The target is a CopG-family ribbon-helix-helix protein from the Terrabacteria group. Its site is a mostly helical surface, with nonpolar and aromatic side chains bordered by arginines.

Target sequence: MASDRPVSLRLPSDLLEQIDRRTRKPDDANDREYGRADAIRGALNRYYETCRRHLARLGLSRSELGLVCEVLNGGMLGWSDDRSAALTVVWAEIADAVQLHPGYGKQWDLSDDAVNDLARRLQAAPYADLVALVDFVERFWADDPEATKAIYPDGES

Starting design, a 65-residue minibinder: MNKEMMKLIREFVRLAKIIEFFDSMSEEEKDKLSDDELEFYVDAIDLYEVLEDEFEREARKEKKQ

Folding the sequences together gives this model.
């Protein structure tokens, strides 16, 4: 009964080598401090770019993203507790919003049919795209404008 | 502790949740991830480890004061 260690922690050595190069210390103390600051900034920027790409794959309009942010605001998010529950929360909460409150999407110019279509699109989305969406919602409500702009710069549909 | 360090701590907590999400996948589930999805997981791990090293260094500085 092995395998409590995920395969993903044993990623290809070339990716691990890239991480090591980014954190490599320079030859003197000032270079060491500068090298660490660059590695942190680089890792942050790369992570934000990856979040941006995955969020963009969902193709959410500004109206759709606004609705998602509002619906998921109070229902955060379970995705650290159980992968299945996290995926269910994303689309189930959206579908429930119009099921329980017909016309819920009107404040975002979305009909009930449009909101149900959104929920179905999210149900079919790849895991990484849903993770990026949930991460964005948490940043939105944490009032982190630098990160939210890096991840969703234009908000255009 | 300044506002930039608090921001990095919040990042660290979020990254831990994301990594745990991917870590909880079975080997079969992980084998189905696309290259893009694996890159997301790697980028989260990369940032997590960089921040972990920085936090450990800060902790050592405080103990030496």

The binder's first helix lies against target Tyr48, Tyr127 and Val131, while its third runs along the target from Arg36 to Arg57. All structures and outcomes here are computed predictions, not measurements.

The first variant changes phenylalanine 22 to isoleucine, tyrosine 41 to leucine and aspartate 46 to tryptophan, and binding is predicted to be greatly reduced. In the starting design, binder Phe22 rests on target Val131, Tyr41 grazes target Pro6 and Leu9, and Asp46 pairs with target Arg46. Tryptophan cannot keep that salt bridge, but the variant has no reliable placement, so the cause stays open.

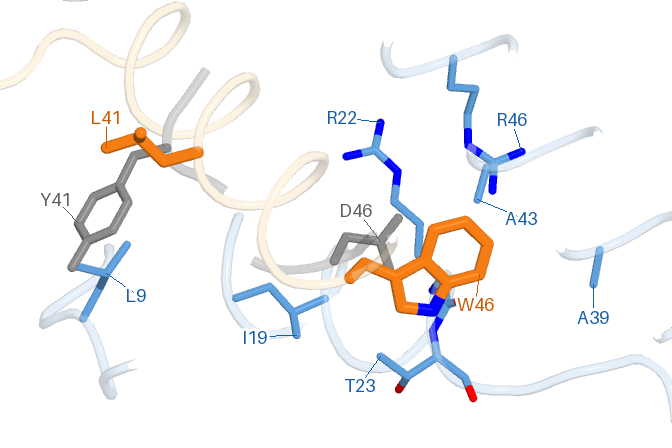
Aspartate 46 to tryptophan and tyrosine 41 to leucine near target Leu9 and Arg46, with old side chains gray, new ones orange and target residues blue. Here and below, any dashes link polar atoms that lie close in one sampled model; a bond that most other predictions lack is treated as absent in the text.

Mutating glutamate 37 to valine, phenylalanine 40 to tyrosine and valine 50 to phenylalanine sends predicted affinity sharply down. Binder Glu37 ordinarily hydrogen-bonds to the backbone of target Tyr127 and Ala128, which a valine side chain cannot do. Binder Phe40, closely surrounded, and Val50, on target Ile40, may also lack room to grow, though the new complex is too uncertain to tell.

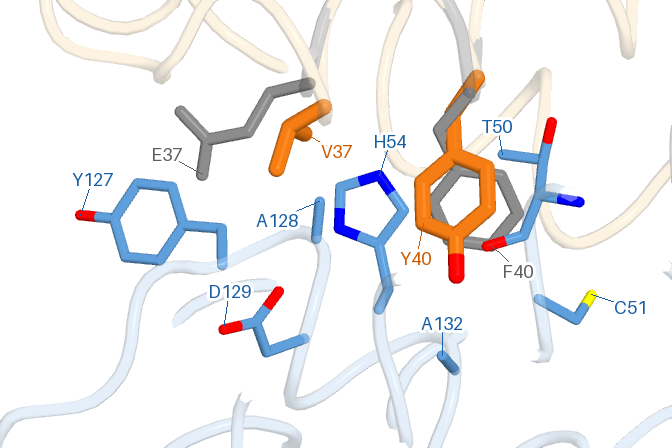
Phenylalanine 40 to tyrosine and glutamate 37 to valine, overlaid on the earlier pose beside target His54, Tyr127 and Ala128.

A variant with methionine 25 to glutamine, valine 42 to isoleucine and aspartate 43 to leucine is predicted to perform worse than the starting design. The original residues touch target Tyr127, Leu11 and Thr50, respectively. No dependable pose emerges, but leucine's inability to hydrogen-bond with target Thr50 is one plausible cost.

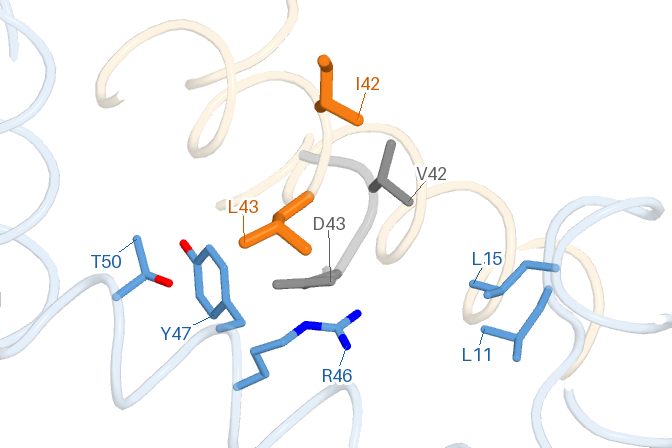
Aspartate 43 to leucine and valine 42 to isoleucine, with target Leu11, Arg46 and Thr50.

With leucine 33 to isoleucine and leucine 47 to lysine, binding is expected to be much weaker. Binder Leu33 only brushes target Tyr127, whereas Leu47 sits against target Ala43, Leu44 and Tyr47. A charge in that nonpolar patch is the likelier problem, although the variant cannot be placed with confidence.

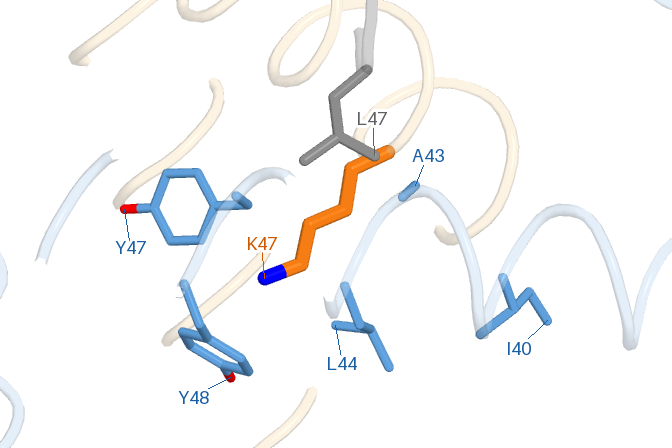
Leucine 47 to lysine, with target Ala43, Leu44 and Tyr47.

Changing glutamate 11 to isoleucine, aspartate 46 to glutamate and glutamate 54 to tyrosine moves predicted affinity up, and this becomes the working design. Binder Ile11 only skims target Leu44 and Tyr48. It gives up a hydrogen bond to Tyr48 and a salt bridge to target Arg139, but also escapes the like charge of target Asp144. Binder Glu46 keeps the bridge to target Arg46 and reaches Ala43, while binder Tyr54 stays on target Ile40.

As the pose shifts, binder Arg14 leaves target Arg139 to pair with Asp135 and Glu138, and binder Lys7 loses target Glu146. Better charge matching may contribute, but no single mutation can take the credit.

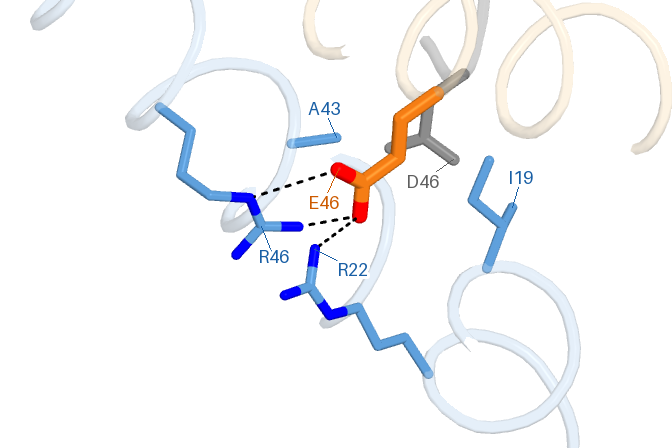
Aspartate 46 to glutamate, with target Arg22, Ala43 and Arg46.

The phenylalanine 40 to leucine variant is predicted to outperform the working design, and is carried forward. The ring lies against target Tyr47, Thr50, Ala128 and Val131, while leucine meets Thr50 and His54. The binder resettles, bringing its Ile11 onto target Leu44 and its Phe21 onto target Leu87 and Val131, though its Arg14 loses target Glu138. The smaller side chain may let the first helix seat better.

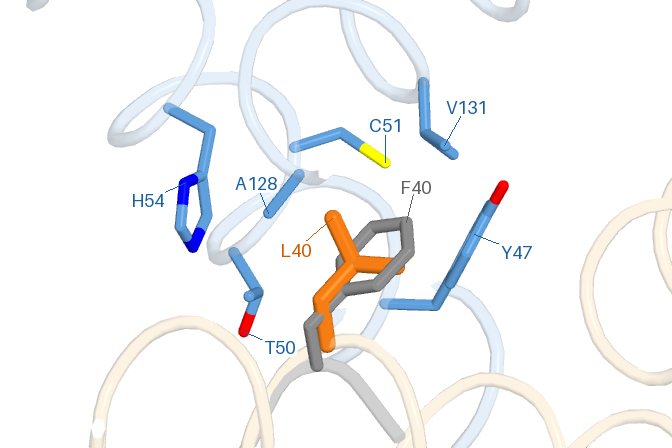
Phenylalanine 40 to leucine, among target Tyr47, Thr50, His54 and Val131.

With methionine 25 to leucine and glutamate 46 to threonine, predicted binding is enhanced, and both mutations join the working design. Binder Leu25 keeps the contact with target Tyr127. Binder Thr46 surrenders salt bridges to target Arg22 and Arg46 and scarcely reaches Ile19 and Thr23, so the local contacts do not explain the gain. The accompanying shift may, since binder Glu39 picks up target Arg46 and binder Tyr41 settles on target Leu11.

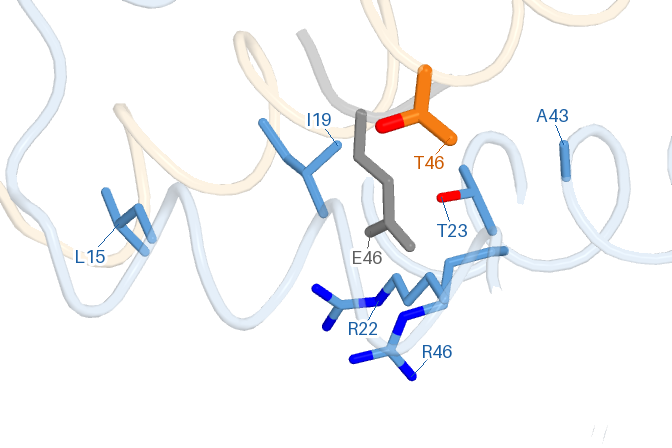
Glutamate 46 to threonine, with target Ile19, Arg22, Thr23 and Arg46.

Mutating glutamate 39 to leucine and aspartate 43 to tyrosine brings a large drop in predicted affinity. In the working design, binder Glu39 pairs with target Arg22, Arg46 and Arg53, while binder Asp43 pairs with target Arg22 and hydrogen-bonds to Thr50. Both replacements touch target Ile19, and the tyrosine also lies on Arg46, but this packing seems a poor substitute for acids among so many arginines.

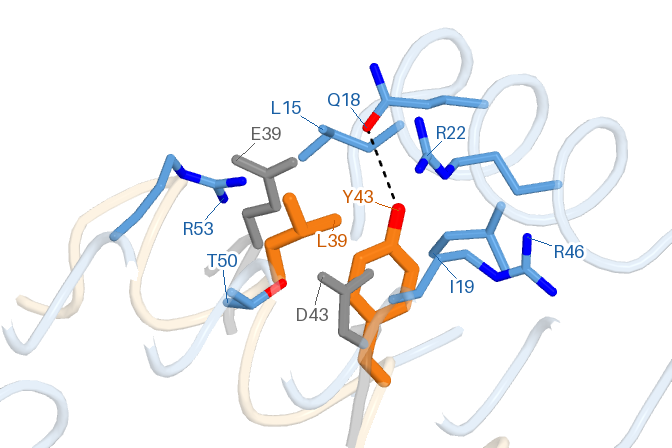
Aspartate 43 to tyrosine and glutamate 39 to leucine, with target Ile19, Arg22, Arg46 and Arg53.

The variant combining aspartate 31 to alanine with aspartate 43 to tyrosine is predicted to perform far worse than the working design. Binder position 31 has no lasting target contact in either form. Binder Tyr43 touches target Arg46 but loses the polar bonds to Arg22 and Thr50, making it the more obvious suspect.

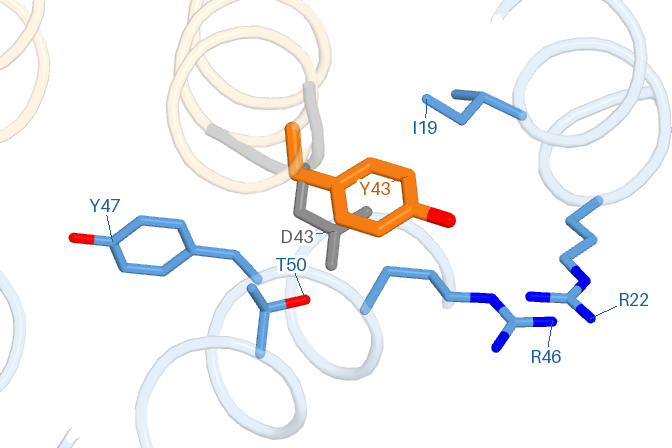
Aspartate 43 to tyrosine, with target Arg22, Arg46 and Thr50.

With glutamate 37 to arginine, leucine 38 to valine and valine 50 to isoleucine, modelled binding is greatly reduced. Binder Leu38 normally rests on target Leu15, and binder Val50 on target Ala39 and Ile40. The charge reversal is the most drastic change, removing the carboxylate that holds the backbone of target Tyr127 and Ala128. Without a trustworthy pose, blaming it remains an inference.

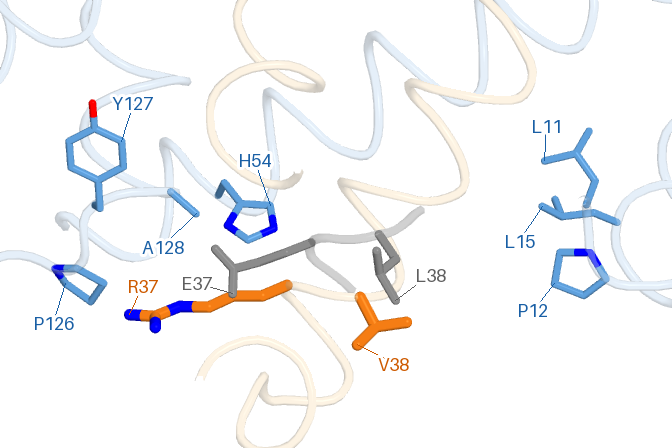
Glutamate 37 to arginine and leucine 38 to valine, with target Leu15, Tyr127 and Ala128.

Aspartate 43 to tyrosine on its own lowers predicted affinity. The ring lies against target Ile19, Arg46 and Thr50, but the salt bridge to Arg22 and hydrogen bond to Thr50 are gone, and binder Glu39 loses target Arg46. This mutation is therefore costly by itself, probably because it disrupts that polar network. The larger losses in the paired variants suggest that its partners add harm, though binder position 31 has no contact to explain it.

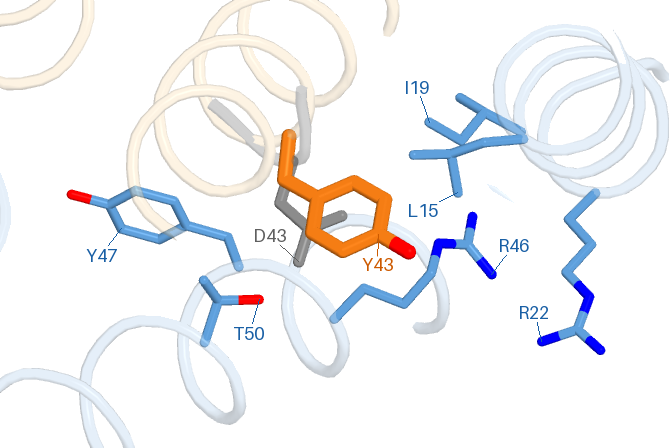
Aspartate 43 to tyrosine, with target Ile19, Arg22, Arg46 and Thr50.

A variant with valine 42 to glutamate and threonine 46 to glutamate is predicted to perform on par with the working design, which stays unchanged. Binder position 42 lets go of target Leu15. Binder Glu46 regains target Ala43 and Arg46, but in the shifted pose binder Glu39 loses that same arginine, so one salt bridge may simply replace another.

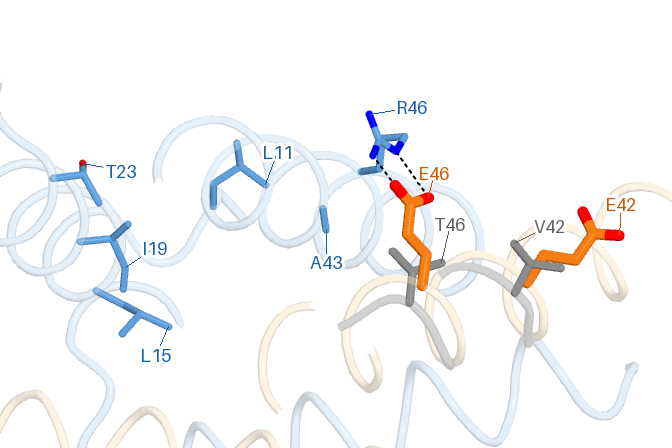
Threonine 46 to glutamate and valine 42 to glutamate, with target Leu15, Ala43 and Arg46.

With aspartate 31 to alanine, leucine 38 to isoleucine and valine 42 to glutamate, binding is expected to be roughly maintained, and the mutations are not kept. None of the new residues holds a steady contact, so positions 38 and 42 both release target Leu15. Either that packing matters little, or gains such as a salt bridge from binder Lys61 to target Glu33 offset it.

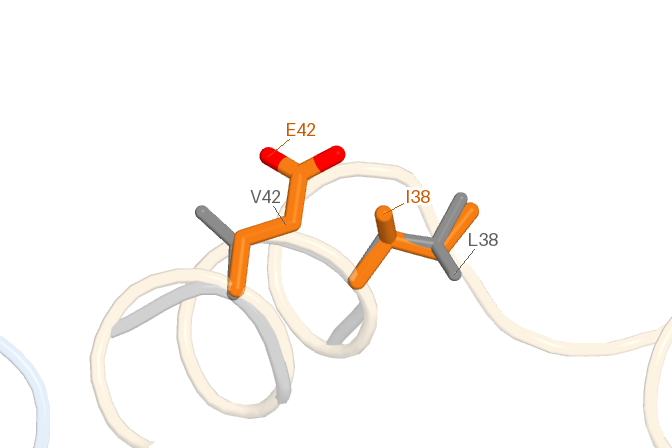
Valine 42 to glutamate and leucine 38 to isoleucine, with the old binder overlaid on the new pose.

Mutating glutamate 20 to lysine, leucine 25 to methionine and leucine 40 to proline leaves predicted affinity about flat, so the working design stands. Binder Lys20 forfeits a salt bridge to target Arg83, while Met25 stays on target Tyr127. Binder Leu40 by now touches target Tyr47, Thr50, His54, Ala128 and Val131, and proline loses Tyr47 and Val131. Binder Glu37 also loses its bonds to the target backbone. New contacts, including binder Ile18 on target Tyr47, may compensate, but hardly explain such tolerance of a helical proline.

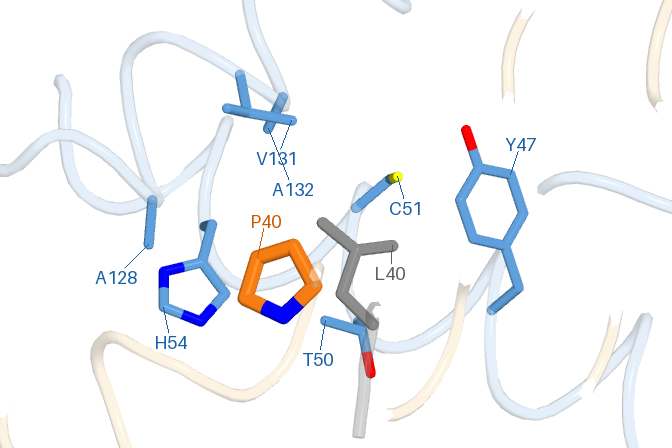
Leucine 40 to proline, among target Tyr47, Thr50, His54 and Ala128.

The variant with aspartate 36 to glutamate, aspartate 43 to asparagine and leucine 47 to alanine is predicted to do about as well as the working design, and is not adopted. Binder Glu36 keeps a backbone hydrogen bond with target His54 but loses the bridge to Arg57, and binder Ala47 reaches only target Ala43. Binder Asn43 gives up target Arg22 yet still hydrogen-bonds to Thr50, suggesting that a compact polar group matters more here than charge.

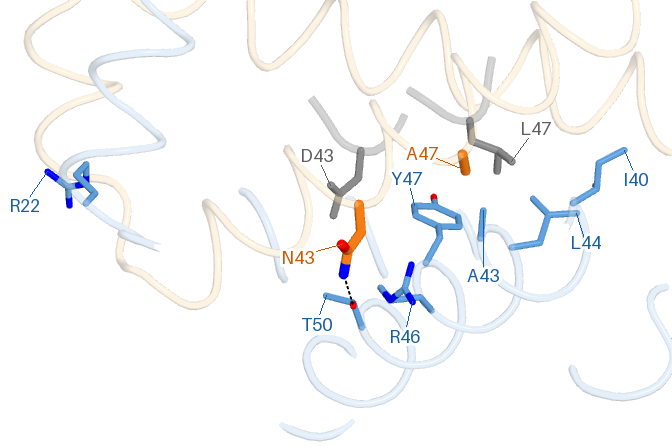
Aspartate 43 to asparagine and leucine 47 to alanine, with target Arg22, Ala43, Tyr47 and Thr50.

With glutamate 37 to lysine, aspartate 43 to asparagine and aspartate 53 to proline, binding is predicted to be far weaker. No convincing pose is found. Since Asn43 is tolerated in the preceding variant, suspicion falls on the other two. Lysine cannot accept the hydrogen bonds that binder Glu37 takes from the target backbone. Binder Asp53 only grazes target Arg36, but proline there could distort the third helix.

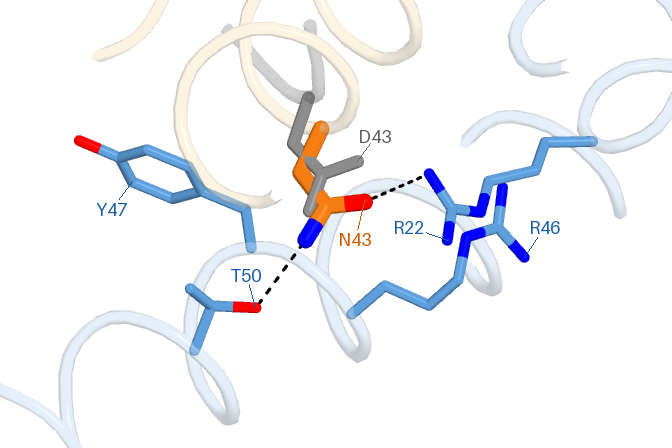
Aspartate 43 to asparagine, with target Arg22, Arg46 and Thr50.

The best design overall carries glutamate 11 to isoleucine, methionine 25 to leucine, phenylalanine 40 to leucine, aspartate 46 to threonine and glutamate 54 to tyrosine. Its interface is confidently modelled, and it is predicted to bind far better than the starting design.

Final sequence: MNKEMMKLIRIFVRLAKIIEFFDSLSEEEKDKLSDDELELYVDAITLYEVLEDYFEREARKEKKQ

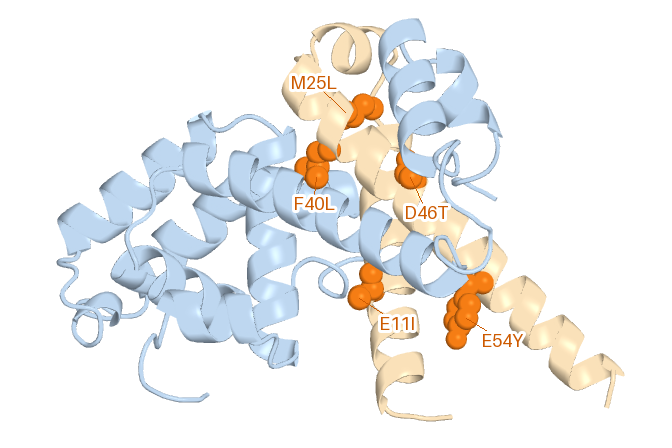
The whole final complex, with the target pale blue, the binder pale orange and side chains that differ from the start as orange spheres.

Against this target, the predictions favor a nonpolar binding face edged with well-placed polar groups. Binder Ile18, Phe21, Phe22 and Leu25 cover the patch around target Tyr127 and Val131, while binder Leu47, Val50 and Tyr54 follow the target helix bearing Ile40 and Tyr47. At binder position 40, leucine is preferred to phenylalanine, the only gain traced to a single mutation. The favored polar arrangement has binder Glu39 facing the target's arginines, binder Arg14 paired with target Asp135, and aspartate or perhaps asparagine at binder position 43 bonding to target Thr50. Binder Glu37 is worth keeping: every variant replacing it fares far worse, although each carries other mutations and one variant loses its hydrogen bonds without penalty. Binder positions 38, 42 and 46 look more forgiving. The predictions argue against tyrosine at binder position 43 and, less directly, against a positive charge at 37 or 47 and removal of the acid at 39.